The target is a response regulator transcription factor from Cytophagales.

Target sequence: MKNILIIEDDRLISSLLNFRLKKDGYHVTMAEDGLTGMDAIDASEPDLIITDVMIPFKTGIEIINHARKVYPKVPIIVLSSLGEEESTVMEAFNLGVSDFVPKPFNPNELAVRVRRLINN

Starting antibody Fv, numbered sequentially along each chain: VH: EVQLVQSGAEVKKPGASVKVSCKASGYTLTSYVMHWVRQAPGQGLEWIGGIAPSDGKTIYRRKFQGRVTMTADTSTSTVYMELSSLRSEDTAVYYCARQDFWSLDYWGQGTLVTVSS VL: DVQVTQSPSSLSASVGDRVTITCRSSQSVNPLIRANSISWYLHKPGKAPQLLIYEASIRASGVPDRFSGSGSGTDFTLTISSLQPEDFATYYCMQANGFRFTFGQGTKVEIK

Predicted starting complex, target first:
């Protein structure tokens, strides 16, 4: 069973992701802020990480940097909000992010991207 | 089935404003970003901007910054684009288009706005 | 702003011909993101644009197999393997740079 870590402070978004990904047979760990997200990276041994760029107490870039140090090859999907800049995309790419998914997002399209990345 | 139905054609004088509506059905408006794209006669498609109906955040092409306002009314499942200080160059067909991931999968039928002196 | 240039600006072809349209982005910093951000549209006079290809190479639902997309980096291609009478239209590529979208100038395909 593959493990997915979701780092997202919006309860509606995190619940949507949890429901959709559990339906596909994944185990899902959720963290609601940057501090619990950092702890979960260390503790959960994820096969894929989904993180928002804007997270309380730590930035998404800080989370990505930590995840790359602990798990150099684990795929990371960044949830991207309207108004985020190309410089954020560049910074995440330089840290090895695998994909960007817009918010609001289509749950079925997200599931397709997760399946592609987690099965490689 | 997803449908985007736009308001009817408008004729305006230079300096006036126009407000075009786009009513969405067959999906939840707040689950997708909506964009506006126009085509002037003899020209290609031109992106104007977009709105996230869930929180009202907008992004506008710099060319339109200060003249365009996009709003959403989630209770009627409708987005609006208002363009002010109209010029003859603003004569175009205006489309709303739904963003799914990084593309525009459903489009409204278009609204012709004619600006004439 | 990202600039997107299509080539050719117009072409004439016969039914059954193979047609190739190219799309070039002015900037390339992430090949994966750029490919995911490329889509192709068909536009006929008096009708709304129609999505043909997304993520550079994936056909939208209901789009015939004769349409295909390919490319990476800054260079992308739409191919119509056997042109049909209903394929007379103007074709646009679009690049998403985050939530900002840029269309190519369009390629008018005329059937003889």

All structures and changes in binding described here come from prediction, and none has been measured in the lab.

## Step 1: Heavy 59, light 34 and 54

For heavy Ile59→Arg + light Arg34→Leu + light Tyr54→Leu, the prediction is better binding. In CDR-H2, heavy Ile59 only rests against target Leu82. Arginine keeps that contact, hydrogen-bonds to the target's Glu84 backbone and forms a salt bridge with its Glu86. Elsewhere, heavy Arg62 also pairs with Glu86, and light Ile33 settles on target Phe93. Neither new leucine holds a steady contact, so matching this acidic patch is the likeliest explanation. All three changes carry forward as the template.

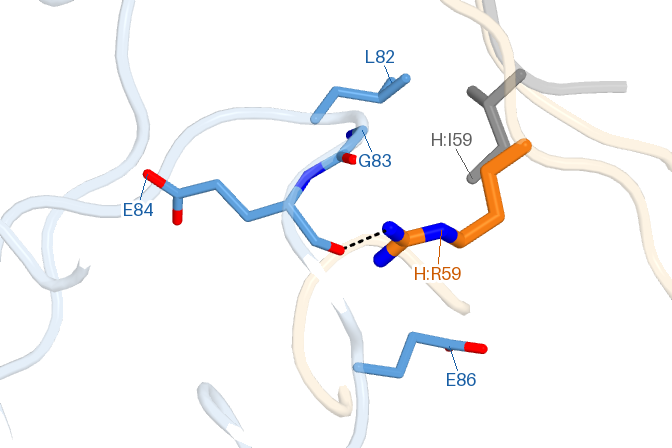
Heavy Ile59→Arg, with the old side chain gray, the new one orange, and target Leu82, Glu84 and Glu86 blue. Here and below, any dashes link polar atoms that lie close in one sampled model; a bond that most other predictions lack is treated as absent in the text.

## Step 2: Heavy 31 and 32, light 33

The heavy Ser31→Val + heavy Tyr32→Leu + light Ile33→Leu variant, set against the template, is predicted to be a roughly equivalent binder. Both CDR-H1 positions only graze the target around Pro104, before and after. Light Leu33 keeps target Phe93 but gives up Val97, Ser98 and Phe100, which suggests those extra contacts are dispensable. The template stays.

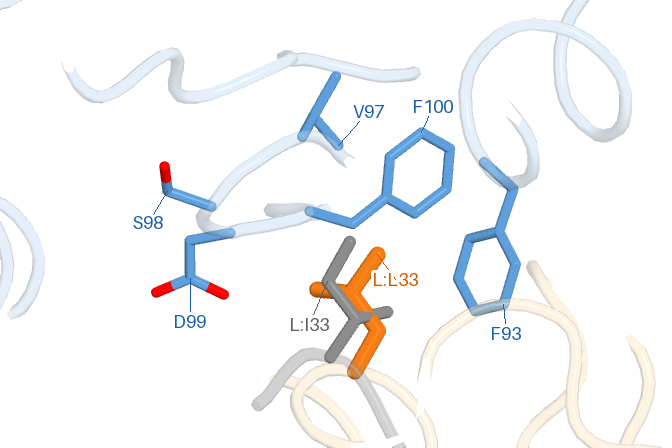
Light Ile33→Leu beside target Phe93, Val97, Ser98 and Phe100.

## Step 3: Heavy 50, 59 and 102

Compared with the template, the binder carrying heavy Gly50→Trp + heavy Arg59→Lys + heavy Trp102→Met shows a large loss of predicted affinity. No reliable pose emerges, so we have only the old contacts to go on. Heavy Trp102, in CDR-H3, lies along the target's Phe100–Pro102 strand and hydrogen-bonds to the Phe100 backbone; methionine has neither its flat ring nor its side-chain donor. Tryptophan at heavy 50 may also crowd target Leu82, and lysine may not reproduce arginine's bonding.

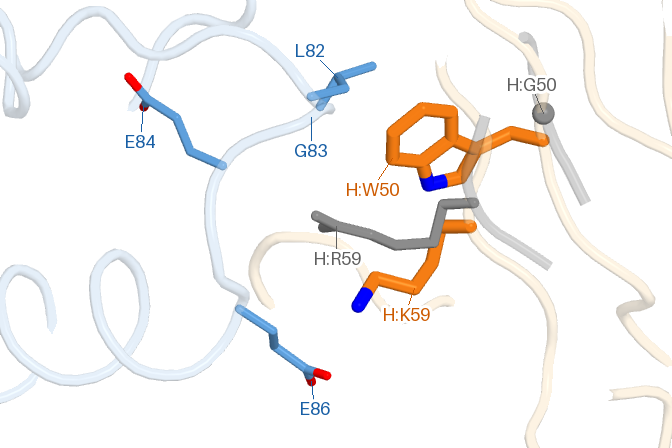
Heavy Arg59→Lys + heavy Gly50→Trp with target Leu82, Glu84 and Glu86.

## Step 4: Heavy 58 and 102, light 36

Heavy Thr58→Val + heavy Trp102→Phe + light Asn36→His seems to diminish modelled affinity sharply. The antibody again cannot be placed with confidence. In the template, heavy Thr58 hardly reaches target Leu82, so I suspect the other changes: phenylalanine lacks the indole NH, and histidine may not preserve the hydrogen bond from light Asn36 to target Asp99.

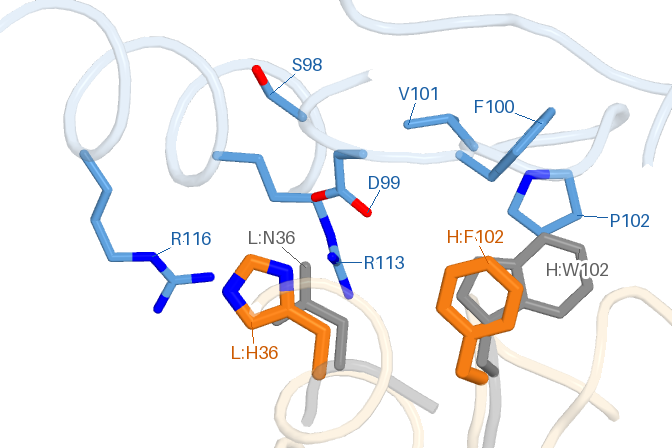
Heavy Trp102→Phe + light Asn36→His along target Ser98 to Pro102.

## Step 5: Heavy 102, light 33 and 36

The computed affinity conferred by heavy Trp102→Phe + light Ile33→Met + light Asn36→Ser trails far behind the template's. Heavy Phe102 still sits on target Phe100 and Pro102, but without the backbone hydrogen bond. The shorter light Ser36 loses the bond to target Asp99, and light Met33 retains only target Phe93. A similar retreat at light 33 is tolerated in step 2, which points toward the missing hydrogen bonds, although heavy Arg62 also lets go of target Glu86.

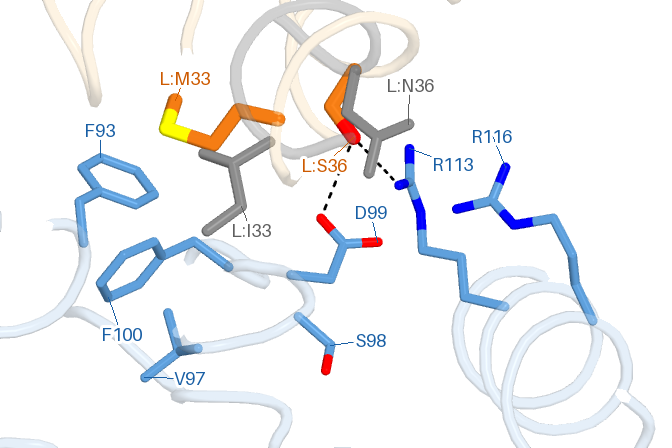
Light Ile33→Met + light Asn36→Ser near target Phe93, Asp99 and Arg113.

## Step 6: Heavy 52 and 101, light 36

On heavy Ala52→Lys + heavy Phe101→Met + light Asn36→Arg, the computed verdict is better binding. Where alanine scarcely meets the target, heavy Lys52 hydrogen-bonds to its Ser81 and Leu82 backbone and leans on its Pro104. Light Arg36 makes a salt bridge with target Asp99 and bonds to the Ser98 backbone, despite approaching the positive Arg113. Heavy Met101 covers target Val101, Glu109 and Arg113, as phenylalanine does.

The long basic side chains plausibly supply the gain by reaching new polar partners, even as heavy Val33 loosens from target Leu82 and heavy Arg62 from target Glu86. All three changes enter the template.

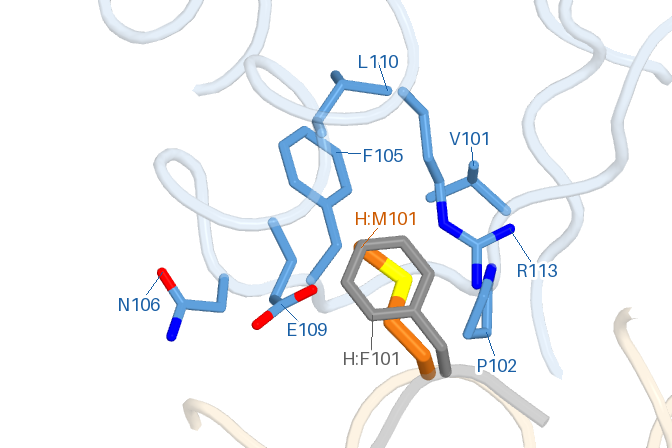
Heavy Phe101→Met among target Val101, Glu109 and Arg113.

## Step 7: Light 33, 58 and 100

The light Ile33→Asn + light Ile58→Leu + light Arg100→His variant is expected to bind more weakly than the new template. Light Asn33 finds backbone hydrogen bonds at target Phe93 and Val97, and light 58 is peripheral either way. In CDR-L3, light His100 replaces a salt bridge to target Glu86 with a hydrogen bond, while heavy Arg59 loses its own bridge there. Leaving that carboxylate without these charged partners probably outweighs the additions.

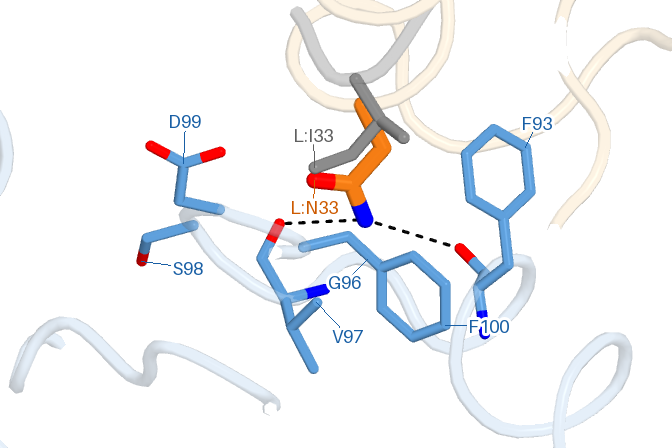
Light Ile33→Asn beside target Phe93, Val97 and Asp99.

## Step 8: Heavy 59, light 36 and 100

Relative to the template, the binder with heavy Arg59→Ile + light Arg36→Asn + light Arg100→Ile shows a loss of predicted affinity. Neither isoleucine can pair with target Glu86, and light Asn36 offers target Asp99 a hydrogen bond in place of a salt bridge. Heavy Val33 returns to target Leu82, but that apparently does not compensate for the lost charge pairing.

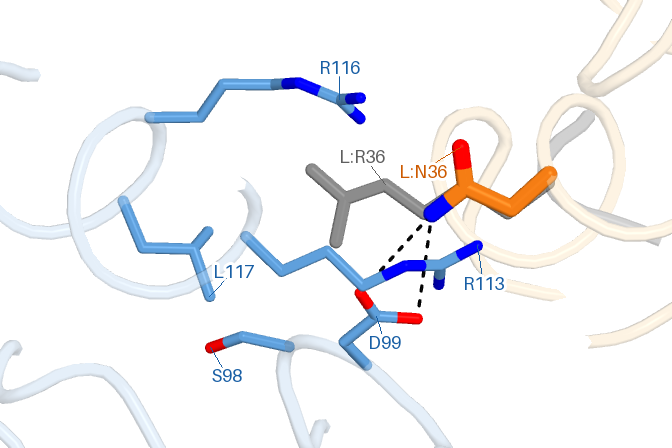
Light Arg36→Asn near target Ser98, Asp99 and Arg113.

## Step 9: Heavy 59 and 101, light 36

Heavy Arg59→Ile + heavy Met101→Phe + light Arg36→Asn appears to lower computed affinity. Each restores a starting residue. Heavy Phe101 adds contact with target Pro102, but the departing arginines take with them their bridges to target Glu86 and Asp99 and their backbone hydrogen bonds. Light Arg100 is present this time and seems insufficient without them.

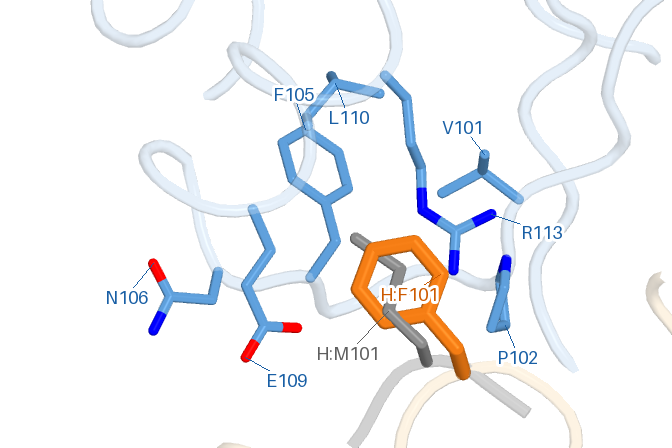
Heavy Met101→Phe among target Val101, Pro102, Glu109 and Arg113.

## Step 10: Heavy 33, 58 and 59

The predicted affinity with heavy Val33→Tyr + heavy Thr58→Ser + heavy Arg59→Tyr falls far below the template's. Heavy Tyr33 reaches from CDR-H1 to bond with target Ser81 and the Leu82 and Lys103 backbones. Meanwhile heavy Lys52 loses its backbone bond and heavy Lys57 leaves target Gly83, so the ring may be competing for an occupied loop. Heavy Tyr59 keeps target Leu82 but abandons Glu84 and Glu86, and heavy 58 remains marginal.

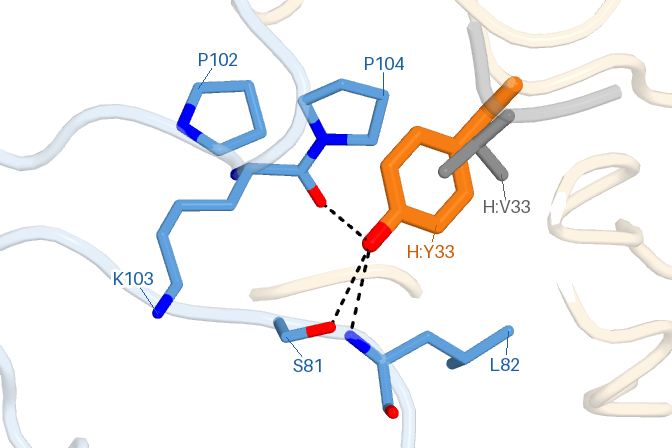
Heavy Val33→Tyr beside target Ser81, Leu82, Lys103 and Pro104.

## Step 11: Heavy 100, light 55 and 100

For heavy Asp100→Thr + light Glu55→Asp + light Arg100→Met, the prediction is worse binding. Heavy Thr100 gains a hydrogen bond to target Glu109. However, light Glu55 in CDR-L2 spans target Arg113 and Arg116, whereas the shorter aspartate reaches only Arg113. Light Met100 forfeits the bridge to target Glu86, and heavy Lys52 loses its backbone bond. The missing salt bridges are a likely cost.

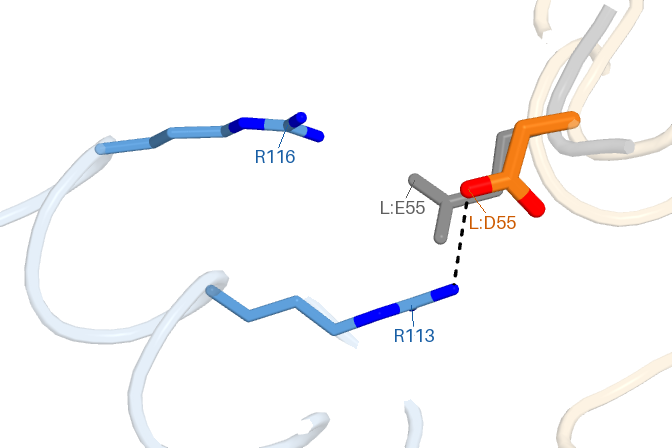
Light Glu55→Asp facing target Arg113 and Arg116.

## Step 12: Heavy 101, light 30 and 100

The heavy Met101→Lys + light Asn30→Ile + light Arg100→His variant is modelled as a much weaker binder than the template. With no trustworthy pose, the cause is uncertain. Lysine would bring a charge against target Val101 and near Arg113, albeit with Glu109 close by. Histidine probably weakens pairing with target Glu86, as in step 7, while light Asn30 has little contact to lose.

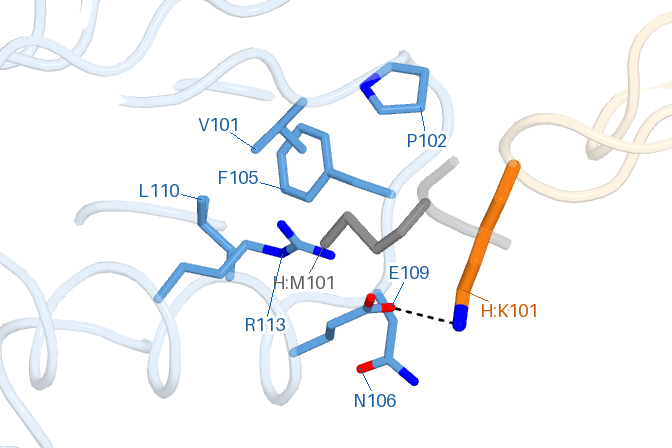
Heavy Met101→Lys with target Val101, Glu109 and Arg113.

## Step 13: Heavy 31 and 102, light 99

Against the template, the binder carrying heavy Ser31→Tyr + heavy Trp102→Met + light Phe99→Leu shows a steep drop in expected affinity. Its placement is too uncertain to read. In the template, light Phe99 covers target Ser80 to Leu82 and shares target Pro102 with heavy Trp102, while heavy Ser31 sits at the rim. Removing both rings plausibly hollows out the centre of the interface.

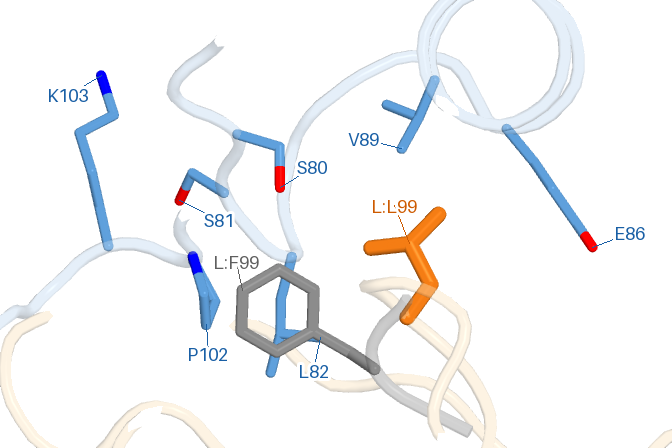
Light Phe99→Leu with target Ser80, Ser81, Leu82 and Pro102.

## Step 14: Heavy 100 and 102, light 36

Heavy Asp100→Lys + heavy Trp102→Met + light Arg36→Asn seems to reduce predicted affinity. Heavy Met102 touches only target Phe100, with no hydrogen bond, and light Asn36 gives up the bridge to target Asp99. Heavy Lys100 does form a salt bridge with target Glu109. That may be why the loss is milder than in the other variants with heavy Met102, though their accompanying changes differ.

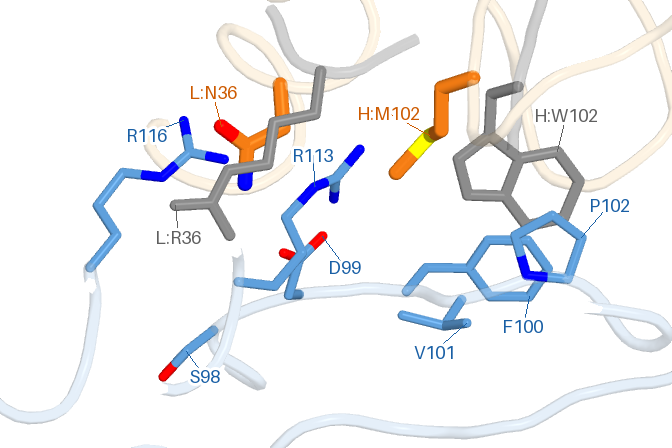
Light Arg36→Asn + heavy Trp102→Met along target Ser98 to Pro102.

## Step 15: Heavy 57, 101 and 102

The modelled affinity conferred by heavy Lys57→Met + heavy Met101→Trp + heavy Trp102→Thr trails the template's by a wide margin. There is no dependable pose to explain it. Threonine is presumably too small to cover the target strand, and a tryptophan one position earlier does not appear to substitute. The contact of heavy Lys57 with target Gly83 may suffer too.

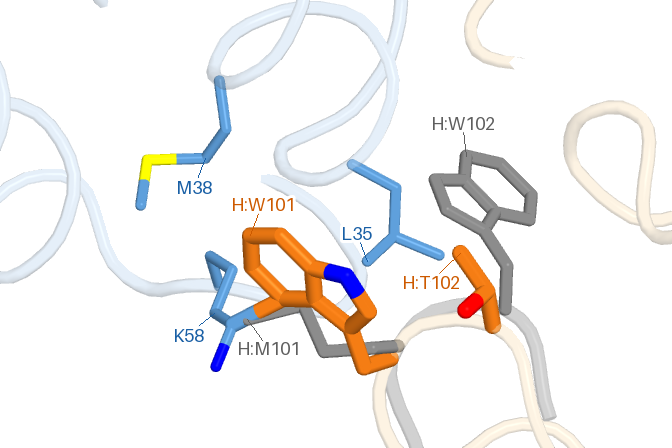
Heavy Met101→Trp + heavy Trp102→Thr, with the old binder laid onto the new pose near target Leu35, Met38 and Lys58.

## Step 16: Heavy 101, light 33 and 36

On heavy Met101→Phe + light Ile33→Phe + light Arg36→Ile, the computed verdict is weaker binding. Heavy Phe101 picks up target Pro102, and light Phe33 spreads over target Phe93, Val97 and Phe100. Light Ile36, though, merely brushes target Ser98 and Asp99, with no side-chain group able to bond to them. Extra hydrophobic contact seems a poor exchange for arginine's polar interactions.

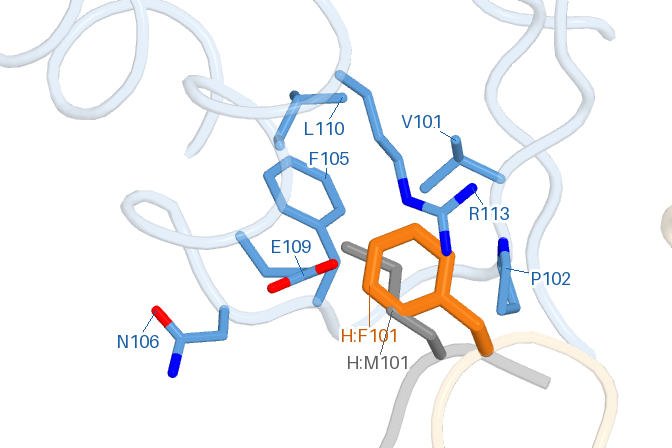
Heavy Met101→Phe beside target Val101, Pro102, Glu109 and Arg113.

## Step 17: Heavy 31 and 102, light 36

The heavy Ser31→Gly + heavy Trp102→Phe + light Arg36→Tyr variant is predicted to bind far more weakly than the template. Heavy Phe102 leaves target Phe100 and lies against Pro102 and Arg113, while light Tyr36 trades target Ser98 and Asp99 for Arg116. Both thus lose their polar hold on the strand, probably the main damage. Heavy Gly31 stays peripheral, and heavy Lys52 loses its backbone bond.

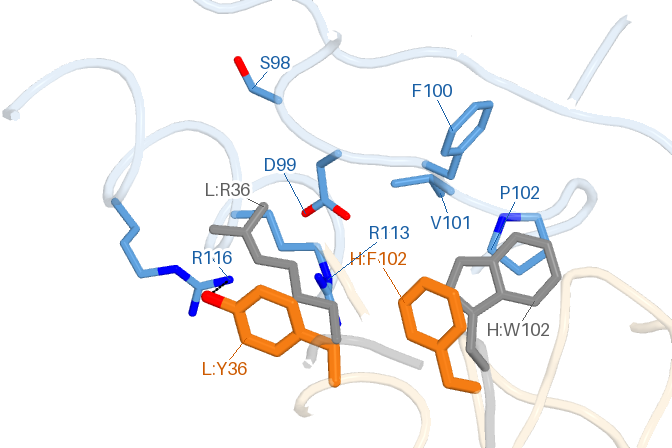
Light Arg36→Tyr + heavy Trp102→Phe near target Asp99, Phe100, Arg113 and Arg116.

## The resulting design

The best design is the template from step 6, carrying heavy Ala52→Lys + heavy Ile59→Arg + heavy Phe101→Met + light Arg34→Leu + light Asn36→Arg + light Tyr54→Leu. It is predicted to bind far better than the start, with moderate confidence in the modelled interface.

Final sequence: VH: EVQLVQSGAEVKKPGASVKVSCKASGYTLTSYVMHWVRQAPGQGLEWIGGIKPSDGKTRYRRKFQGRVTMTADTSTSTVYMELSSLRSEDTAVYYCARQDMWSLDYWGQGTLVTVSS VL: DVQVTQSPSSLSASVGDRVTITCRSSQSVNPLILARSISWYLHKPGKAPQLLILEASIRASGVPDRFSGSGSGTDFTLTISSLQPEDFATYYCMQANGFRFTFGQGTKVEIK

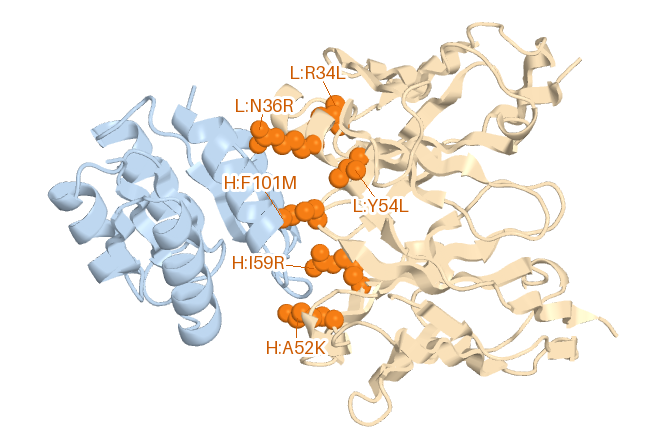
The whole final complex, with the target pale blue, the binder pale orange and side chains that differ from the start as orange spheres.

## What the target wants

Because no change is tested alone, these preferences are inferences. At the centre, the predictions favor tryptophan at heavy 102, combining a broad ring with a hydrogen bond to the target's Phe100 backbone; every variant replacing it fares worse, even with phenylalanine. Beside it they favor an aromatic at light 99 and a nonpolar residue at heavy 101, where methionine and phenylalanine make similar contacts.

Around that centre, they favor long, complementary charges: heavy Arg59 and light Arg100 for target Glu86, light Arg36 for target Asp99, and light Glu55 for target Arg113 and Arg116. Heavy Lys52 supplies hydrogen bonds to the target's Ser81–Leu82 loop. Heavy 31 and 32 and light 33 appear to tolerate modest aliphatic replacements.

The predictions argue against shortening or neutralizing the residues that form those salt bridges, trading them for hydrophobic bulk and, less certainly, putting a charge at heavy 101 or large rings at heavy 33 and 50 beside target Leu82.